# Swapping residues in a minibinder against a Bro-N protein

The target was a Bro-N domain-containing protein from an unclassified Okeania, and the sequence used may be just one domain of it.

Target sequence: MENLMSLELIEYQDREWYKAKDIIKLLSLSENNVSNILGKYIPEKYKVLYHNGTVEFWVLDKLGIGYLLLESLAEVAINIKTQLIYETIPFIIVDDFYELGVNLPEFDGNTWYKAKGCIEKLDYAVNNVTNIVSRYVETENKQKYFDGNKEYWLLNQIGLAKLILQSKSAYSIKVKDNLCQNYIPELIENVLL

The binder was a three-helix miniprotein of 63 residues.

Starting binder: MPKATTPREIHRAYVIVKRTGDPDDLAQLEADIEEVLAEVDPAQRPGLAAKLRQMLAYVRAAR

Predicted starting complex, target first:
């Protein structure tokens, strides 16, 4: 029996939904503030207040689950986010960051980007590059690079993907919407063995 | 290994082949990357084209 498959699927207004409290519990989020959590993280079209004259509660669809999943520290959420960070995000953003790419003398299996440009595109303060890279990017995902004239930070595709997931920039919101609409639903189904 | 026909499928196969090193899978992946790369417009998708070329170079060197 799989966790998501064991949850009640509710038909309402010609769509299929899950009780929001059940999803919040599955994702180990706080059950005390359901309305606030949904309001903070889930776009209006993926949630609705179910009522039948007797009971009333929030429900959300499979796309709405993705938005909560991105905020969860539950093991299933971490597994899915790991796949997004290592496989999905690096691949879907390659064209958007192409001009920031740096070709290193030896290929190490990574794509390396100029950190300042990445941070600027994600609306971090560009005068704080060293602080941002030190705070948010692991040692294996960053390096100092000397181009013969000046030294600057690079970050690889994994570090960039993690920055995107933490960011509240317009670009990051677009990436997260794409993930929730087009990638996460399939990955959630694989958890349901 | 199943034939990969999209850039996402190529990337998934690449991750697997890097771990396993299976020579038949490497040969299949090389052919699949060449076919997908031929269909990518490098003027419209320069980052994707560059990534596919990097994977192709790795696969060729690993054989």
């Amino acid at each position: 029996m799989e966790n998501l498959m064991s949850l009640e699927l509710i038909e309402y207004q010609d769509r299929e939904w899950y009780k929001a409290k059940d999803i919040i519990k599955l994702l180990s989020l706080s059950e005390n503030n359901v309305s606030n959590i949904l309001g903070k993280y889930i776009p209006e079209k993926y949630k609705v207040l179910y009522h039948n004259g007797t009971v009333e509660f929030w429900v959300l669809d499979k796309l709405g689950i993705g938005y909560l999943l991105l905020e969860s520290l539950a093991e299933v959420a971490i597994n899915i986010k790991t796949q997004l960070i290592y496989e999905t995000i690096p691949f879907i953003i390659v064209d958007d960051f192409y001009e920031l790419g740096v070709n290193l003398p030896e290929f190490d299996g990574n794509t390396w980007y100029k950190a300042k440009g990445c941070i600027e595109k994600l609306d971090y303060a560009v005068n704080n590059v060293t602080n941002i890279v030190s705070r948010y990017v692991e040692t294996e995902n960053k390096q100092k690079y000397f181009d013969g004239n000046k030294e600057y930070w690079l970050l690889n595709q994994i570090g960039l993907a993690k920055l995107i997931l933490q960011s509240k920039s317009a670009y990051s919101i677009k990436v997260k919407d794409n993930l929730c609409q087009n990638y996460i639903p399939e990955l959630i189904e694989n958890v349901l063995l | 290994m199943p034939k990969a026909t999209t850039p996402r499928e190529i990337h998934r196969a690449y991750v697997i082949v890097k771990r396993t090193g299976d020579p038949d899978d490497l040969a299949q992946l090389e052919a699949d990357i060449e076919e997908v790369l031929a269909e990518v417009d490098p003027a419209q998708r320069p980052g994707l084209a560059a990534k596919l070329r990097q994977m192709l170079a790795y696969v060729r060197a690993a054989r």

The site centred on a helical stretch of the target bearing E87, F91, D95 and Y98, together with a loop carrying F107. The binder met it with helix 1, helix 3 and the loop leading into helix 3. All structures and effects on binding came from a computer model, and none was measured.

Each trial was built on the current lead, the best design up to that point. Swaps always refer to the binder.

## Trial 1: R to L at position 8, Y to N at position 14

In helix 1, R8 rested against the target's Y183, and Y14 grazed its F107. Together the swaps left predicted binding essentially unchanged, so the starting design stayed. L8 lay against the target's E87, while N14 found no steady partner. Neither original side chain seemed essential, though opposing effects could have cancelled.

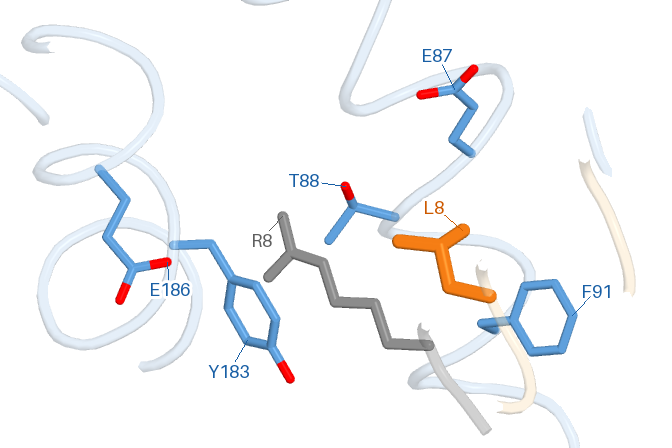
R to L at position 8 near target E87, F91 and Y183, with the old side chain gray, the new one orange and target residues blue. The close-ups each come from a single predicted structure, whose polar contacts are dashed; only those that persist from model to model count as bonds in the text.

## Trial 2: R to A at position 45

R45, in the loop before helix 3, packed against the target's D95 and formed a salt bridge with it. Alanine was predicted to weaken binding and was dropped. The model could not place this variant confidently, but losing the charge pair was a likely cause.

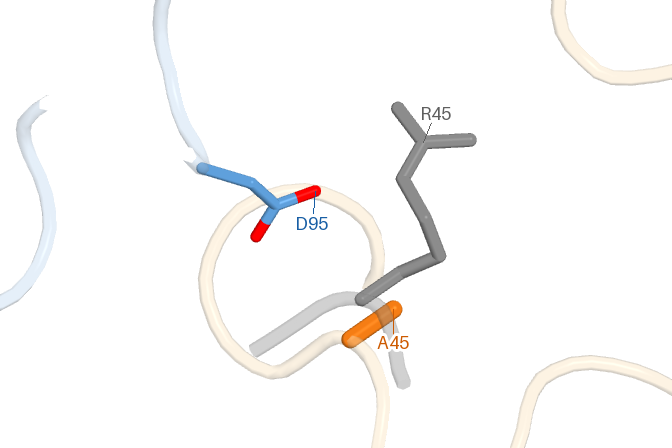
R to A at position 45 beside target D95.

## Trial 3: Y to F at position 14

This swap removed the hydroxyl from Y14, which only brushed the target's F107. The variant was predicted to bind more tightly and became the current lead. F14 settled against the target's F107 and G109. Without a polar tip needing water or a hydrogen-bond partner, the ring probably fitted this loop more easily.

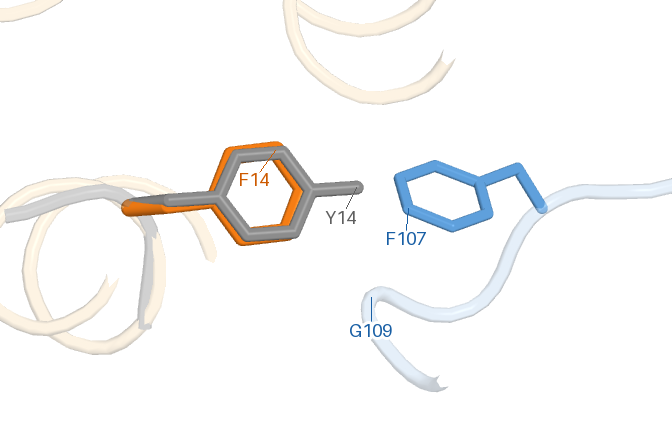
Y to F at position 14 near target F107 and G109, with the old binder laid onto the new pose.

## Trial 4: R to M at position 45

Methionine offered a long, uncharged replacement for the arginine paired with the target's D95. It scored far below the current lead and was discarded. No reliable pose emerged, but the result suggested that length could not substitute for charge and hydrogen bonding.

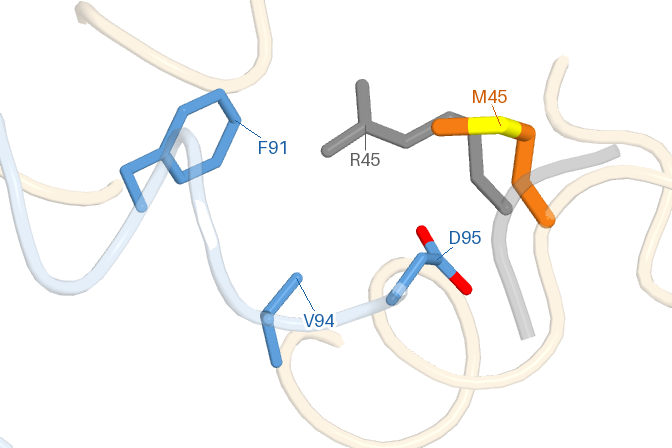
R to M at position 45 near target F91, V94 and D95.

## Trial 5: G to A at position 47

G47, near the start of helix 3, hydrogen-bonded through its backbone to the target's D95. Adding a methyl group was predicted to weaken binding sharply, so glycine stayed. The pose was uncertain; plausibly, the backbone approached the target too closely to leave room for a side chain.

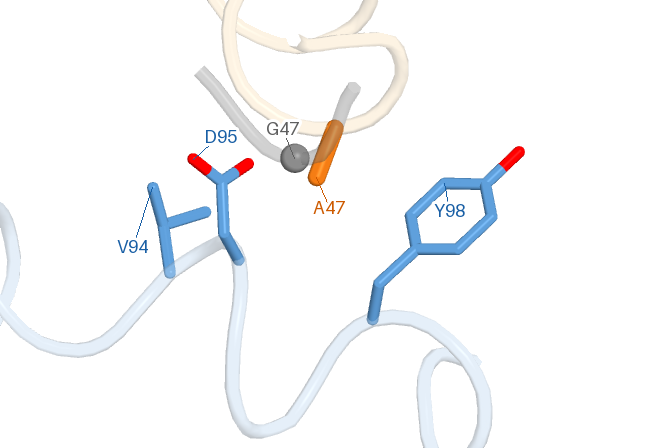
G to A at position 47 near target V94, D95 and Y98.

## Trial 6: I to V at position 16, K to Q at position 18

In helix 1, I16 had no steady target contact, and K18 skimmed the target's D108 and G109. The pair scored above the current lead, and both swaps were carried forward. V16 remained off the interface, while Q18 hydrogen-bonded to the backbone of D108. An amide suits exposed backbone, so this bond may have helped, although neither swap was tested alone.

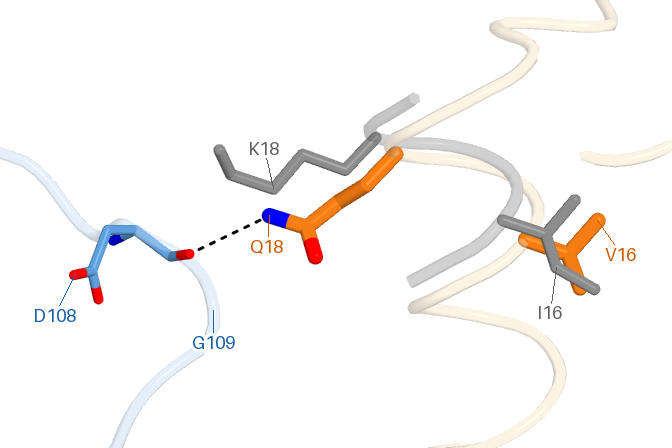
K to Q at position 18 and I to V at position 16, with target D108 and G109.

## Trial 7: R to K at position 8, R to N at position 45

R8 now lay against the target's E87, and R45 still paired with its D95. This variant was predicted to bind more weakly and was set aside. K8 kept the E87 contact, and N45 packed against D95 with a hydrogen bond in place of the salt bridge. That fitted a need for positive charge at position 45, though K8 may have contributed.

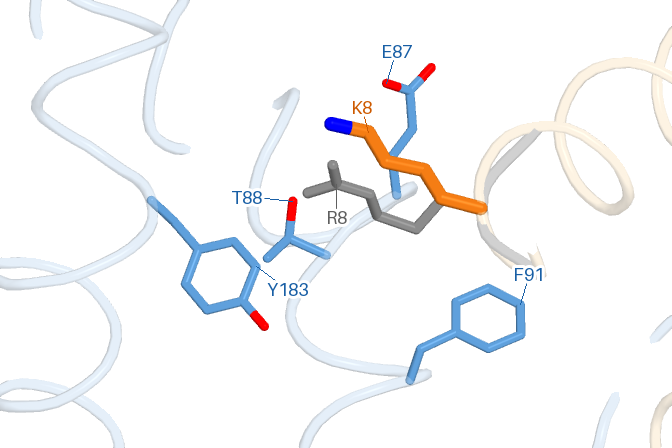
R to K at position 8 near target E87, F91 and Y183.

## Trial 8: Q to E at position 54

Q54 in helix 3 leaned on the target's F107. Glutamate, similar in shape but negatively charged, scored below the current lead and was not kept. E54 still touched F107, so the contacts did not explain the loss. A charge may have been costly beside an aromatic ring on an already acidic surface.

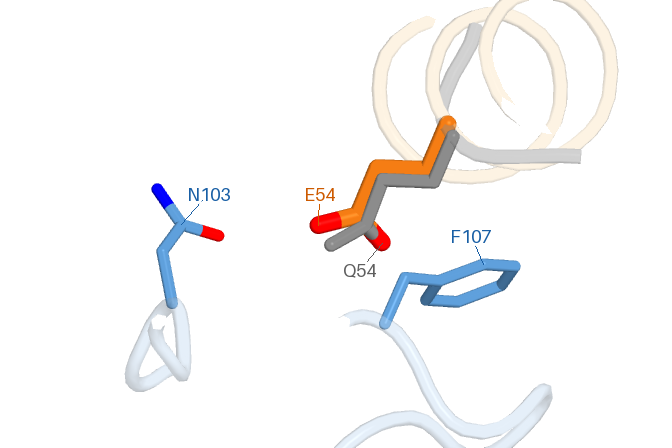
Q to E at position 54 near target N103 and F107.

## Trial 9: K to F at position 51

K51 in helix 3 packed against the target's F91 and hydrogen-bonded to its T111. Phenylalanine was predicted to strengthen binding and joined the current lead. F51 touched F91, F107 and T111, and the binder's H11 gained a hydrogen bond to the backbone of the target's G109. A nonpolar ring linking the target's two phenylalanines apparently outweighed the bond that lysine had made.

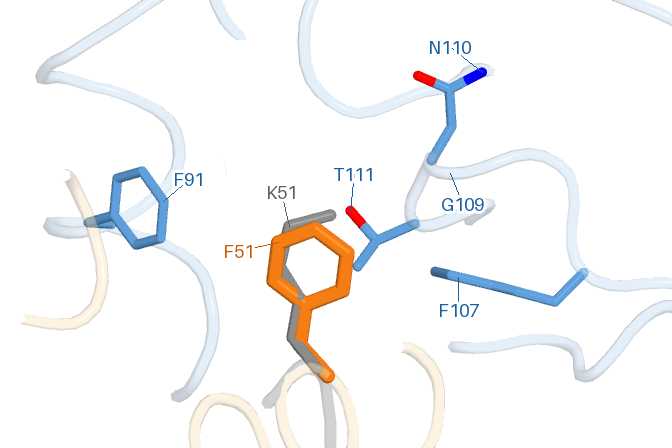
K to F at position 51 among target F91, F107 and T111.

## Trial 10: F to Y at position 14, Q to N at position 54, M to R at position 55

F14, Q54 and M55 all packed against the target's F107; F14 also touched its G109, and Q54 hydrogen-bonded to its N103. The combination scored far below the current lead and was rejected.

The pose shifted. Y14 hydrogen-bonded to the G109 backbone, N54 kept F107 but lost N103, and R55 made only glancing contacts. The binder's R8 gained a salt bridge to the target's E186, but H11, Q18 and R45 lost their hydrogen bonds to the target's backbone. Making the surroundings of F107 more polar probably unsettled the interface, though no single swap could be blamed.

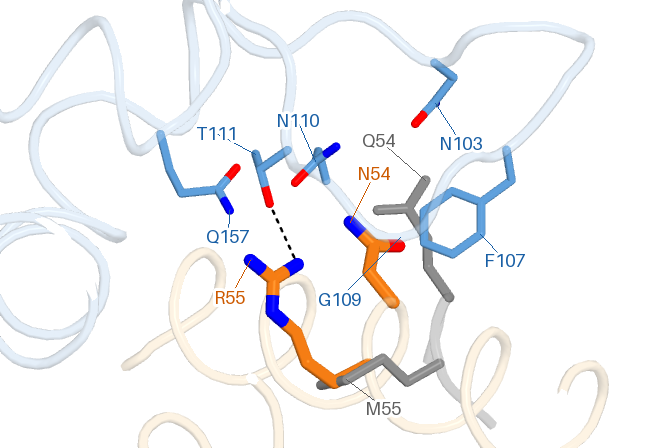
Q to N at position 54 and M to R at position 55 near target N103, F107, G109 and T111.

## Trial 11: R to P at position 8, R to F at position 19, A to G at position 38

R8 had a salt bridge to the target's E87, whereas R19 in helix 1 and A38 in helix 2 had no steady target contacts. With all three swaps, the binder was predicted to bind more tightly and became the current lead.

P8 packed against the target's F91, the binder's F51 gained contact with the target's G109, and F19 and G38 stayed off the interface. Proline is often tolerated in a helix's first turn and can stack on aromatic rings. That offered one explanation, but its contribution was not isolated.

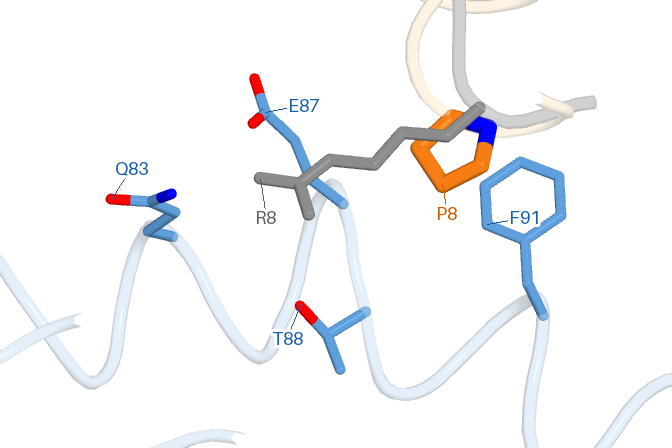
R to P at position 8 near target E87 and F91.

## Trial 12: F to Y at position 14

F14 sat against the target's F107 and G109. Restoring the hydroxyl alone was predicted to weaken binding, so phenylalanine remained. Y14 kept both contacts, but the binder's Q18 lost its bond to the target's D108, and its Y58 lost contact with F107. The hydroxyl seemed to disturb the fit of neighbouring residues.

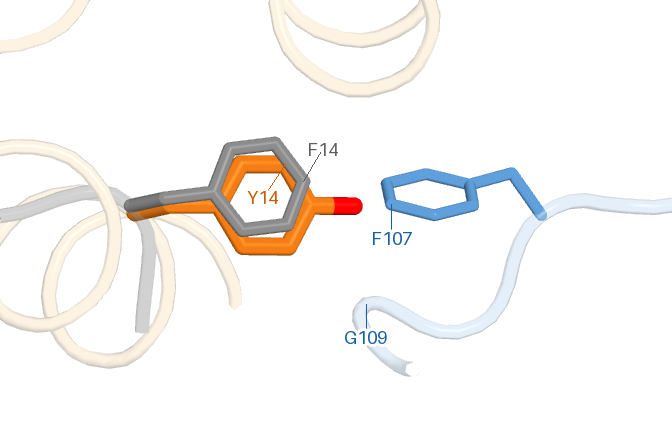
F to Y at position 14 beside target F107 and G109.

## Trial 13: Q to S at position 18, F to V at position 51, M to S at position 55

Q18 bonded to the backbone of the target's D108, F51 spanned its F91, F107 and G109 to T111, and M55 touched F107. The three smaller side chains scored below the current lead and were dropped. S18 had no steady contact, V51 and S55 only grazed the target, and the binder's H11 and Y58 lost contacts with the target's loop. Together, the replacements were probably too short to fill the interface.

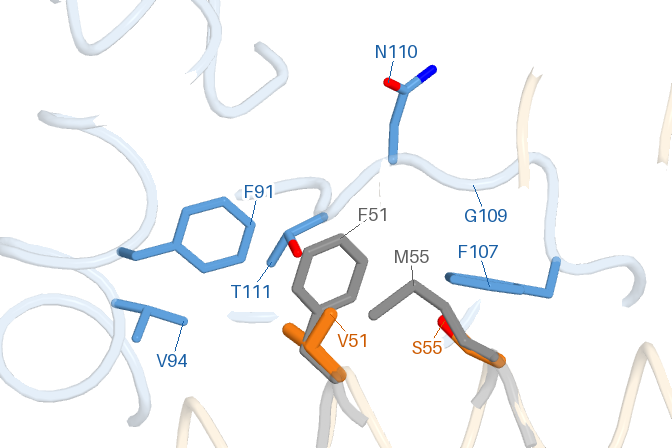
F to V at position 51 and M to S at position 55 near target F91, V94, F107 and T111.

## Trial 14: F to M at position 14

Here a flexible nonpolar chain replaced the ring lying on the target's F107 and G109. The variant was predicted to bind more weakly and was not retained. M14 reached only F107, and the binder's F51 lost the target's G109 and T111. The flat ring evidently offered something beyond hydrophobicity, perhaps support for the packing around it.

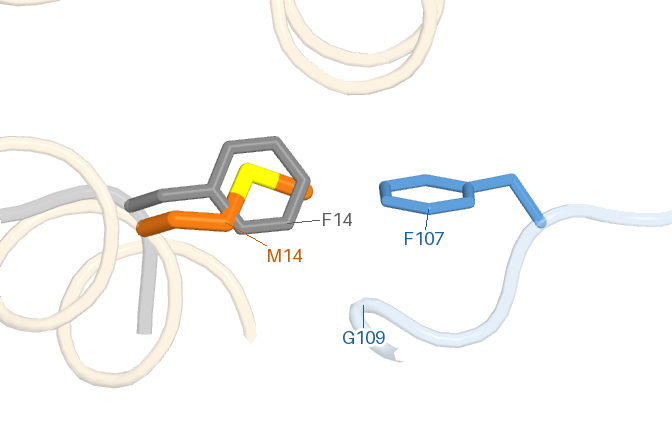
F to M at position 14 beside target F107 and G109.

## Trial 15: P to E at position 8, R to F at position 12, M to R at position 55

P8 touched the target's F91, R12 formed a salt bridge with its E87, and M55 rested on its F107. These swaps were predicted to weaken binding greatly, and the current lead stood.

In a shifted pose, E8 still met F91, F12 lay against the target's Y183 and E186, and R55 paired with E87. The binder's F14 and H11 lost their hold on the target's loop. Both variants containing R55 had shifted and scored far lower, which made it a suspect, though it was never tested alone.

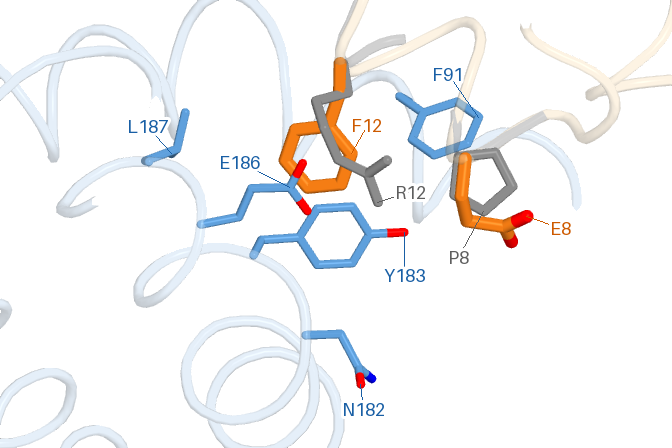
R to F at position 12 and P to E at position 8 near target F91, Y183 and E186, with the old binder laid onto the new pose.

## The resulting design

The best design overall came from trial 11. It scored far above the start, with a confidently predicted interface, and carried the new residues P8, F14, V16, Q18, F19, G38 and F51.

Final binder: MPKATTPPEIHRAFVVVQFTGDPDDLAQLEADIEEVLGEVDPAQRPGLAAFLRQMLAYVRAAR

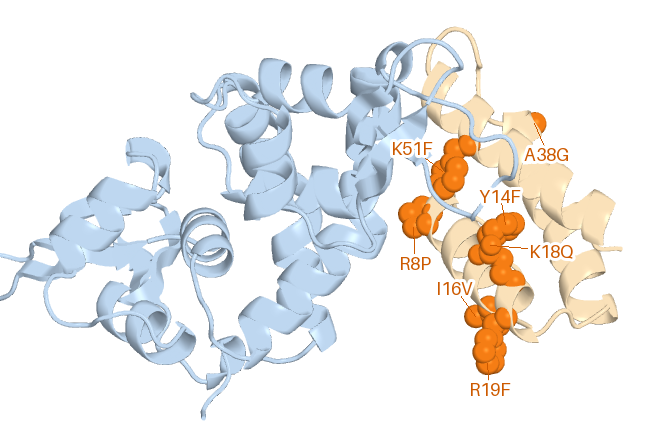
The final complex, with the target pale blue, the binder pale orange and side chains that differ from the start as orange spheres.

## What this target wants

The predictions favored nonpolar packing around the target's F91 and F107. Phenylalanine at binder positions 14 and 51 had the clearest support, each from a single swap. In the final model, the binder's P7, P8, H11 and L48 also covered F91, while Q54, M55 and Y58 surrounded F107.

At the target's D95, the predictions favored arginine at binder position 45 and glycine at 47, with neighbouring P46 and A50 resting on the target's Y98. Other polar contacts were modelled but not tested singly: the binder's H11 and Q18 with the target's loop backbone, and its R12 with E87.

The predictions argued against removing the charge at position 45, adding a side chain at 47, placing tyrosine or methionine at 14, or introducing glutamate at 54. Less certainly, they disfavored arginine at 55 and shrinking positions 18, 51 and 55 together.